# Reading a minibinder interface, replacement by replacement

The surface our binder covers is mostly helical, with loops along its edge, and it mixes aromatic side chains, charged groups and exposed backbone. It belongs to a bacterial ABC-three component systems C-terminal domain-containing protein, of which the sequence here may be a single domain.

The target sequence is: MSNFDNTIGQNGKNNTQTNNITNNYNPTNNGSFSSLLGSDIVFDHNALKEIIILVHKKIGENNHSLEIDRSSIDIDKKNTINNHSKSYFTNVVEKDFYPCFSQLENFIRLKENKELQEKLESIIKDLNRRILAFQEDNIETKFEKILLDISQNIISKNYTLMKSKERQILLLLYYFYTNCLIGKKK

The starting binder, a 67-residue miniprotein, is: SPVEALRRLAPKGERQSEEEFRELVEVVRALSDRLGVSEQSIAQFARSKERFLLFFQPLFAQFLAAQ

The two are predicted to dock like this:
Amino acid sequence: MSNFDNTIGQNGKNNTQTNNITNNYNPTNNGSFSSLLGSDIVFDHNALKEIIILVHKKIGENNHSLEIDRSSIDIDKKNTINNHSKSYFTNVVEKDFYPCFSQLENFIRLKENKELQEKLESIIKDLNRRILAFQEDNIETKFEKILLDISQNIISKNYTLMKSKERQILLLLYYFYTNCLIGKKK
Amino acid sequence: SPVEALRRLAPKGERQSEEEFRELVEVVRALSDRLGVSEQSIAQFARSKERFLLFFQPLFAQFLAAQ
Repeated sequence: MSNFDNTIGQNGKNNTQTNNITNNYNPTNNGSFSSLLGSDIVFDHNALKEIIILVHKKIGENNHSLEIDRSSIDIDKKNTINNHSKSYFTNVVEKDFYPCFSQLENFIRLKENKELQEKLESIIKDLNRRILAFQEDNIETKFEKILLDISQNIISKNYTLMKSKERQILLLLYYFYTNCLIGKKK
Repeated sequence: SPVEALRRLAPKGERQSEEEFRELVEVVRALSDRLGVSEQSIAQFARSKERFLLFFQPLFAQFLAAQ
């Protein structure tokens, strides 16, 4: 039915090291300590662009005219509805991904990135359809596992290009989730 | 000006009062086009001061440095 399959069991967490220091505002930087800290998740607009293009290409031109439901709810309520671990949300999502969200949003809203915006809308529609279908068959699965499995599915579609980008894929997925673009709201 | 208000409020972080936080949210709304953020994101993250600041603090630092 779709290019995303909930049976992906590959733990393709890829620690191929790249030094992705892309938004480096460090006017007092003495160099060595900043390089070490920059090996964690950092916003990487080139990686995000590559992810968006790849995922959009893999979902194809499916003309499902589903509107994106842009209504929002409280994220704590959303976490309960979607069976998302509160501890994982606090210790992983808020710590690692929230600090990158505004840079991601700023990037995708640039006028020169209008085509990326259109691709993102198609991706969001496809993700919502796949996630909802999965959740109906797997009501006890933690939402963080669903997103990890999606990220592994994306990586498996072009392992060479994507193996180092798992955390940027998760950044994008959690941006969608926290903005109520994917996941259940009722 | 909204930029001067942002300069005053952003450094306060979580220590700002609820009234100061509401002012900060309105300042961000006034600057939303220049910050490159949507009203949807502002409204979503303004539900929690802690989460709003996690979302916006890096952007505030970058924006104010460029002024």

The binder meets the target through the end of helix 2, the following loop, and helices 3 and 4. All structures and changes in binding here are computed, and none is measured. Each mutant is built from the running best and compared with it, and every replacement is in the binder.

## F45W

If we make F45W, do we lose affinity? Yes, predicted affinity falls sharply. Binder F45, in helix 3, rests against target Y98, F101, T178 and N179. With tryptophan there, the model cannot place the binder reliably. Phenylalanine suits these aromatic neighbours, and the larger double ring probably does not fit among them. The starting design remains the running best.

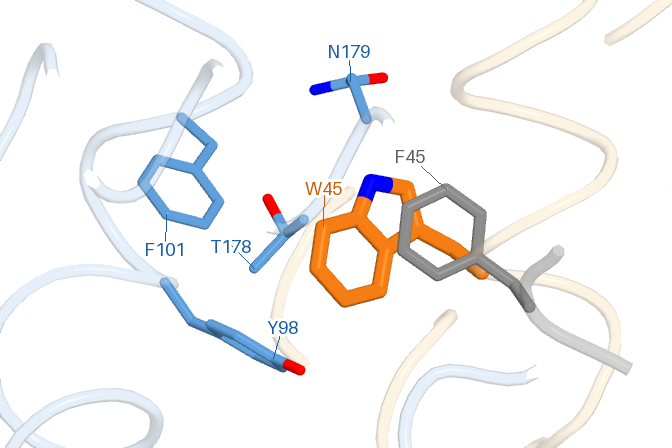
F45W beside target Y98, F101, T178 and N179, with the old side chain in gray, the new one in orange and target residues in blue. Throughout, dashed lines are the polar contacts of just the one model drawn; the description keeps to bonds found in a majority of the models.

## S38Y

Does S38Y sacrifice binding strength? No, predicted strength improves greatly. Binder S38, in the loop before helix 3, hydrogen-bonds to target E105 through both backbone and side chain. Tyrosine keeps the backbone bond and trades the other for packing against target E105 and R109.

Nearby, binder D33 gains a salt bridge with target R109, and the backbone of binder G36 gains a hydrogen bond to target N106. The ring likely covers the hydrocarbon stems of the charged side chains and steadies the whole loop. S38Y is carried forward.

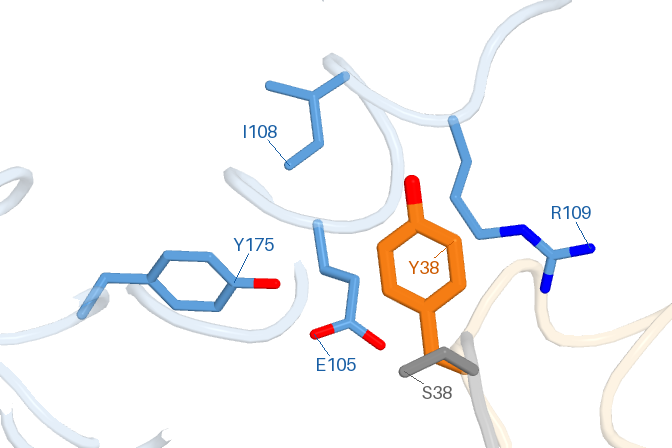
S38Y with target E105, I108, R109 and Y175.

## R47Q

Is there any binding benefit from R47Q? None, and the predicted cost is large. Binder R47, in helix 3, hydrogen-bonds to target S72 and lies along I73 and D74. The shorter, neutral glutamine makes no lasting contact, and the binder shifts.

Binder Q44 loses its bond to target S72, while the backbones of binder L35 and G36 lose theirs to target N106. This suggests that arginine's hold on the target loop helps position distant parts of the interface. We keep R47.

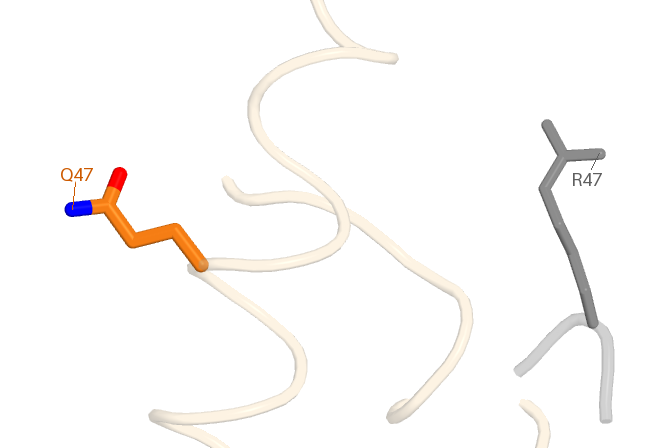
R47Q, with the old binder laid onto the new pose and no target residue near enough to draw.

## Q16L/V37I/Y38S/S41T

If we make Q16L/V37I/Y38S/S41T, do we lose affinity? Yes, the model predicts a steep drop. Binder Q16 has no stable target contact, but the backbone of V37 bonds to target R109, Y38 packs against target E105 and R109, and S41 hydrogen-bonds to target E105 and N179. The mutant has no dependable bound position.

Y38S undoes the earlier gain, although the starting design docks with serine there. The extra carbon at binder position 37 or 41 may add crowding, but we cannot separate the effects. The running best is unchanged.

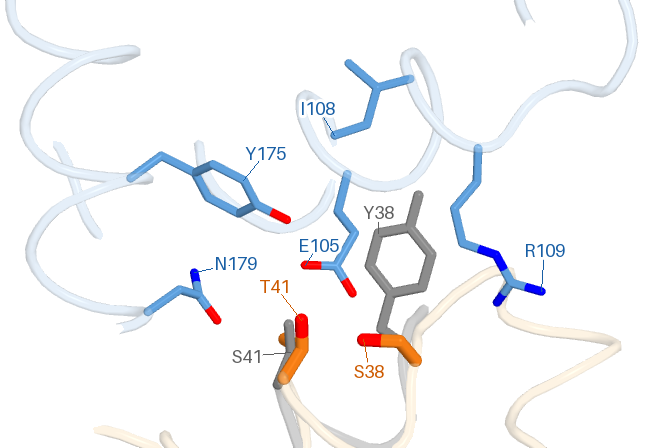
Y38S and S41T laid onto the earlier design's pose, with target E105, I108, R109, Y175 and N179.

## L35A/R47S/R51K/L54K

Does L35A/R47S/R51K/L54K sacrifice binding strength? Yes, a great deal of predicted strength is lost. In the running best, the backbone of L35 bonds to target N106 and R47 holds the target loop at S72. In binder helix 4, R51 forms salt bridges with target D76 and E94 and packs against I75, E94 and Y98, while L54 lies on target E94 and Y98.

The model finds no convincing arrangement for the mutant. Lysine keeps the charge at 51 but lacks arginine's broad, flat end, and at 54 it puts a charge where leucine covers a ring. Any of the replacements could contribute, and none is kept.

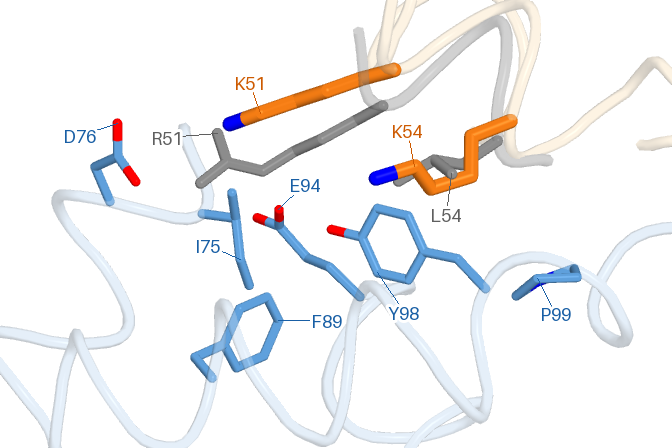
R51K and L54K with target I75, D76, F89, E94, Y98 and P99.

## R47N

Does R47N bring any binding benefit? No, it is a serious predicted liability. Where binder R47 bonds to target S72 and packs along I73 and D74, asparagine only grazes D74. Both neutral amides fare badly here, so the target loop seems to need arginine's reach, its positive charge near D74, or both. R47 stays.

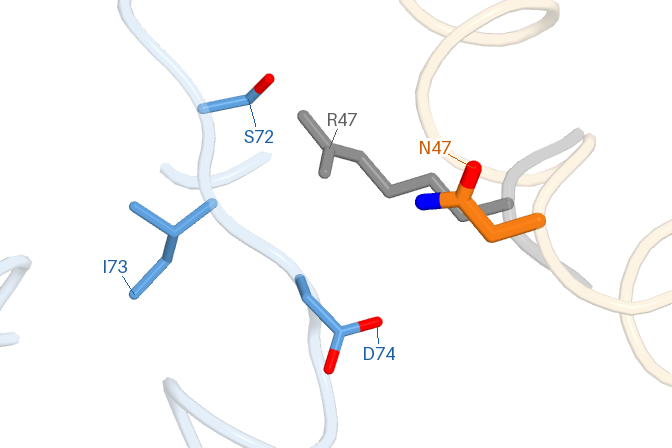
R47N with target S72, I73 and D74.

## S41A

If we make S41A, do we lose affinity? Yes, computed affinity falls a long way. Binder S41, early in helix 3, hydrogen-bonds to target E105 and N179, linking separate stretches of the target chain. With alanine, the binder's placement becomes uncertain.

Only a hydroxyl group is removed, so those bonds are probably central to the fit. The threonine tried earlier retains a hydroxyl, but it comes with other replacements and cannot be judged alone. We keep S41.

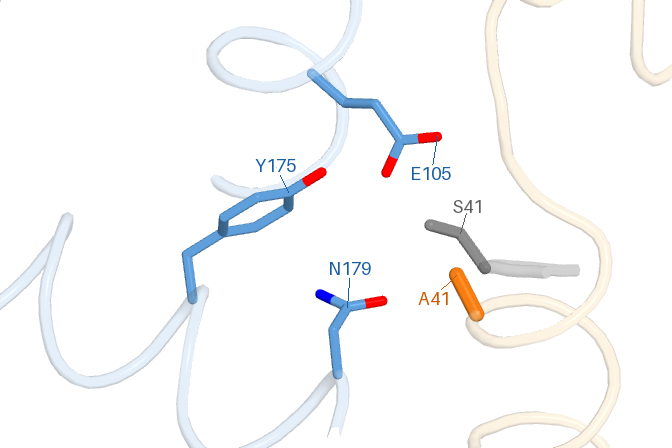
S41A with target E105, Y175 and N179.

## F45Y

Does F45Y sacrifice binding strength? Yes, modelled strength drops heavily. In the running best, F45 packs against target Y98, F101 and T178, and with tyrosine no trustworthy pose emerges. The added hydroxyl needs both room and a polar partner. Since tryptophan also fares badly, the site appears to accept little extra bulk or polarity. F45 stays.

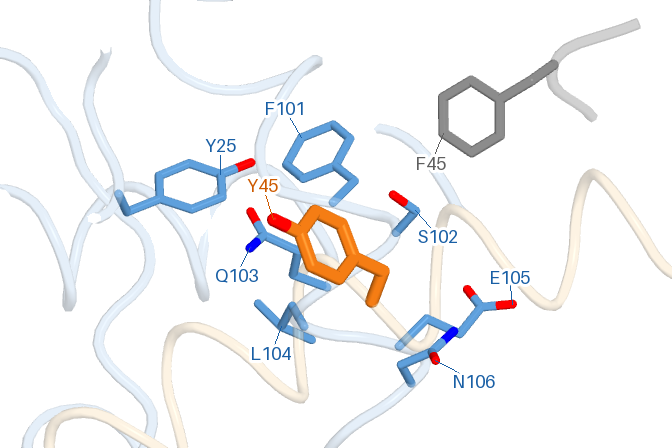
F45Y laid onto the earlier design's pose, with target residues including F101, S102, E105 and N106.

## Q44D/R51Y/L54Q/F55L

Do we see any binding benefit from Q44D/R51Y/L54Q/F55L? None, as predicted binding is far weaker. Binder Q44, in helix 3, bonds to target S72 and the backbone of I73 and T178. Binder R51 pairs with target D76 and E94, and L54 covers target Y98. Binder F55 packs against target F101 and S102, with a backbone bond to S102.

The mutant cannot be docked with confidence. Aspartate is shorter than glutamine and cannot donate the same hydrogen bonds, and tyrosine cannot form salt bridges. Both are plausible causes, but neither is isolated. The running best stands.

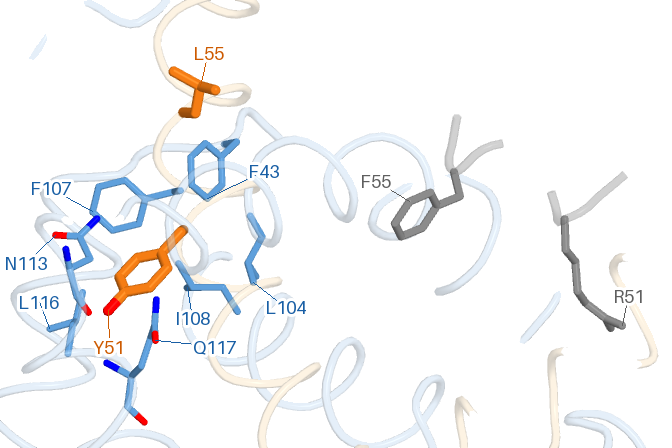
R51Y and F55L laid onto the earlier design's pose, with target residues including L104, F107, I108 and Q117.

## Q40R

If we make Q40R, do we lose affinity? No, the prediction is that we gain it. Binder Q40, near the start of helix 3, bonds to the backbone of target R70 and N179 in the starting design, but only brushes R70 in the running best. Arginine makes those bonds again, probably because it is long and a good donor to backbone carbonyls.

Elsewhere, binder F55 gains packing against target E105, and binder R47 loses its bond to target S72. Q40R joins S38Y in the running best.

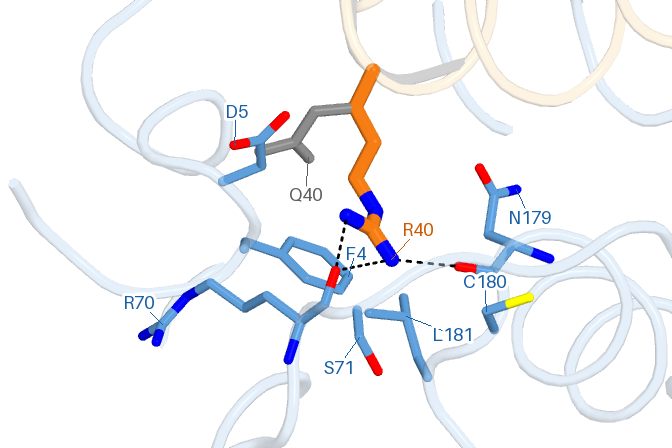
Q40R, with the old binder laid onto the new pose, beside target R70, S71, N179, C180 and L181.

## E19A/S32R/E39D/F55A

Does E19A/S32R/E39D/F55A sacrifice binding strength? No, computed strength improves. Binder positions 19, in helix 2, and 39, in helix 3, make no persistent target contact before or after. Position 32 bonds to target R109 through its backbone as either serine or arginine.

Binder F55A gives up packing against target F101, S102 and E105 but keeps the backbone bond to S102. Binder F56 now packs against S102, and the bond from binder G36 to target N106 becomes backbone to backbone. A smaller residue at 55 may let helix 4 settle differently, but the contacts do not clearly explain the gain, and no single replacement can claim it. All are carried forward.

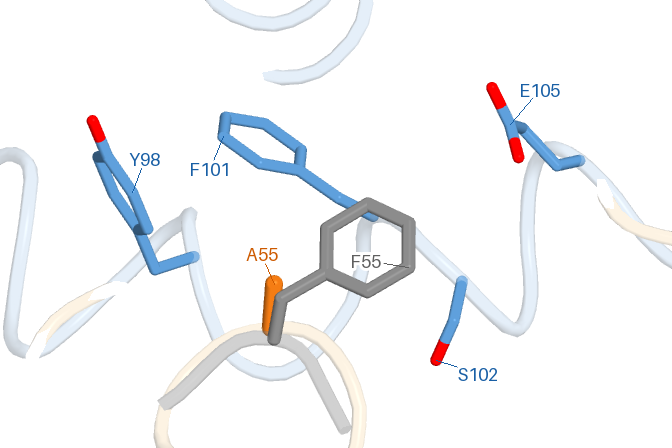
F55A with target Y98, F101, S102 and E105.

## G36W

Is there any binding benefit from G36W? None, and the model predicts a major loss. Binder G36, in the loop after helix 2, bonds backbone to backbone with target N106. With tryptophan, the binding mode is unresolved. Glycine permits close approach and unusual backbone angles, and a bulky side chain likely interferes with one or both. We keep G36.

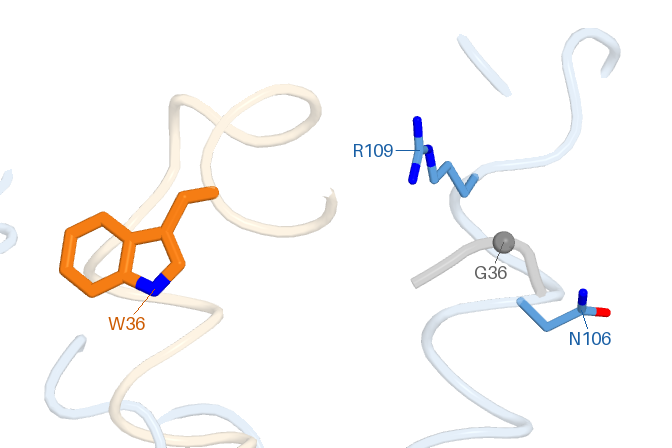
G36W laid onto the earlier design's pose, with target N106 and R109.

## Y38W/R40G/A55L/F56S

If we make Y38W/R40G/A55L/F56S, do we lose affinity? Yes, expected affinity falls steeply. Binder Y38 now packs against target E105, I108 and R109. Binder R40 bonds to the backbone of target R70 and N179 and packs against R70, though it lies near the like-charged target K185. Binder A55 and F56 both meet target S102.

The model settles on no reliable complex. Glycine and serine strip away contacting side chains while tryptophan and leucine add bulk, so the damage could arise in several places. Nothing is carried forward.

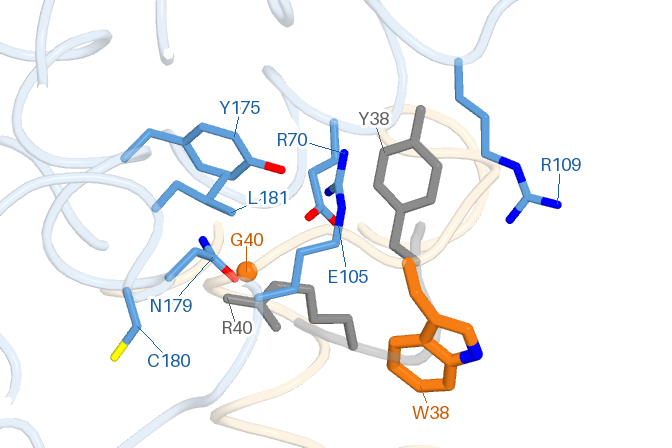
Y38W and R40G laid onto the earlier design's pose, with target R70, E105, R109, Y175 and N179.

## L35E/Q44D/R47P/A55K

Does L35E/Q44D/R47P/A55K sacrifice binding strength? Yes, predicted strength is greatly reduced. The backbones of binder L35 and A55 bond to target N106 and S102, respectively. Binder Q44 bonds to target S72, I73 and T178, and binder R47, again bonded to S72, packs against I73.

No credible pose is found for the mutant. Proline removes the arginine and may distort helix 3, while the other replacements bring new charges to the interface. Q44D appears in another much weaker mutant, but is never tested alone. The running best is unchanged.

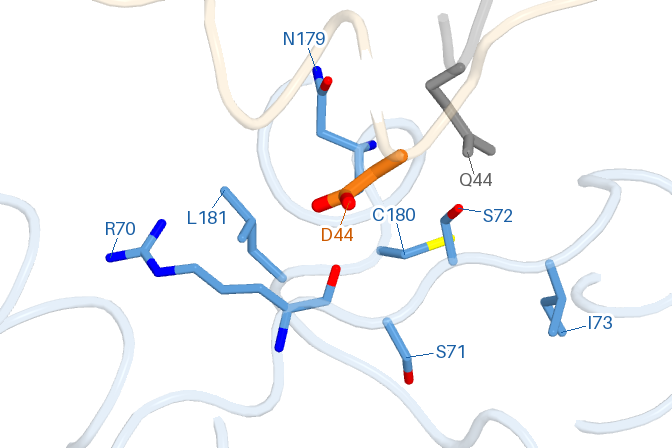
Q44D laid onto the earlier design's pose, with target R70, S71, S72, I73 and N179.

## F56I

Does F56I offer any binding benefit? No, it carries a large predicted penalty. Binder F56, in helix 4, packs against target S102, which isoleucine hardly reaches. Binder A55 gains a backbone-to-backbone bond with S102, but binder R40 moves away from target R70 and K185, and binder F45 loses its packing on target T178. These distant changes suggest that the ring helps seat the binder as a whole. F56 stays.

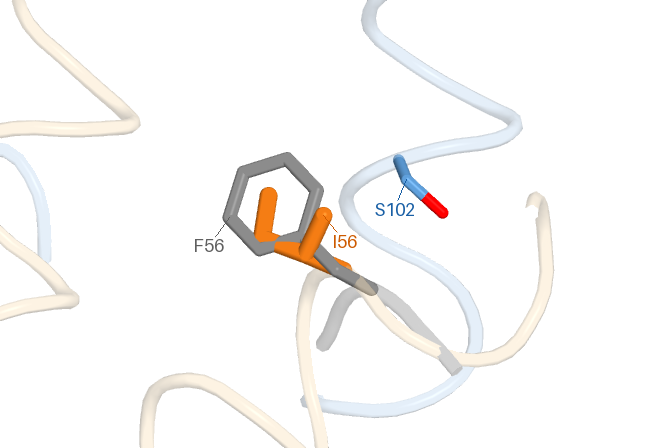
F56I, with the old binder laid onto the new pose, beside target S102.

## The best design and what the target wants

The best design carries E19A/S32R/S38Y/E39D/Q40R/F55A. It has a confidently modelled interface and is predicted to bind far better than the starting design.

Its sequence is: SPVEALRRLAPKGERQSEAEFRELVEVVRALRDRLGVYDRSIAQFARSKERFLLAFQPLFAQFLAAQ

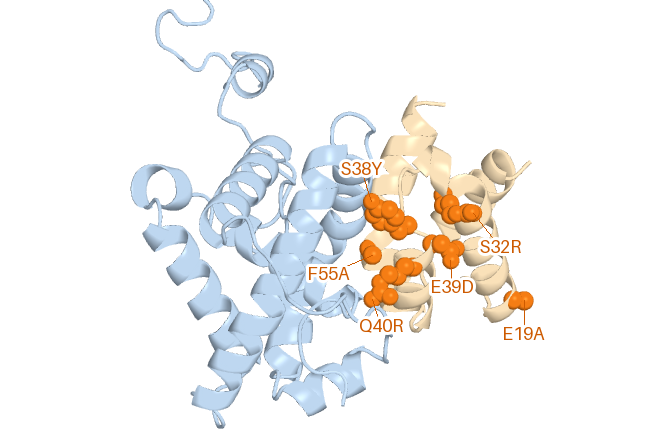
The whole final complex, with the target in pale blue, the binder in pale orange and side chains that differ from the start as orange spheres.

In binder helix 3, the predictions favor long hydrogen-bond donors facing the target's loop: arginine at 40 for the backbone of R70 and N179, and arginine at 47 for S72 and I73. They also favor the small hydroxyl of binder S41 between target E105 and N179, and a plain phenyl ring at 45 against target Y98 and F101.

In the preceding loop, they favor glycine at 36 beside target N106 and tyrosine at 38 over target E105, I108 and R109. In helix 4, they favor phenylalanine at 56 against target S102, while alanine suffices at 55. Binder Q44, R51 and L54 are changed only in groups, so the case for keeping them rests mainly on their modelled contacts: hydrogen bonds to the target loop, salt bridges with target D76 and E94, and cover for target Y98.

The predictions argue against enlarging F45 or G36, removing the hydroxyl of S41, shortening R47 to a neutral amide, or exchanging the ring of F56 for isoleucine.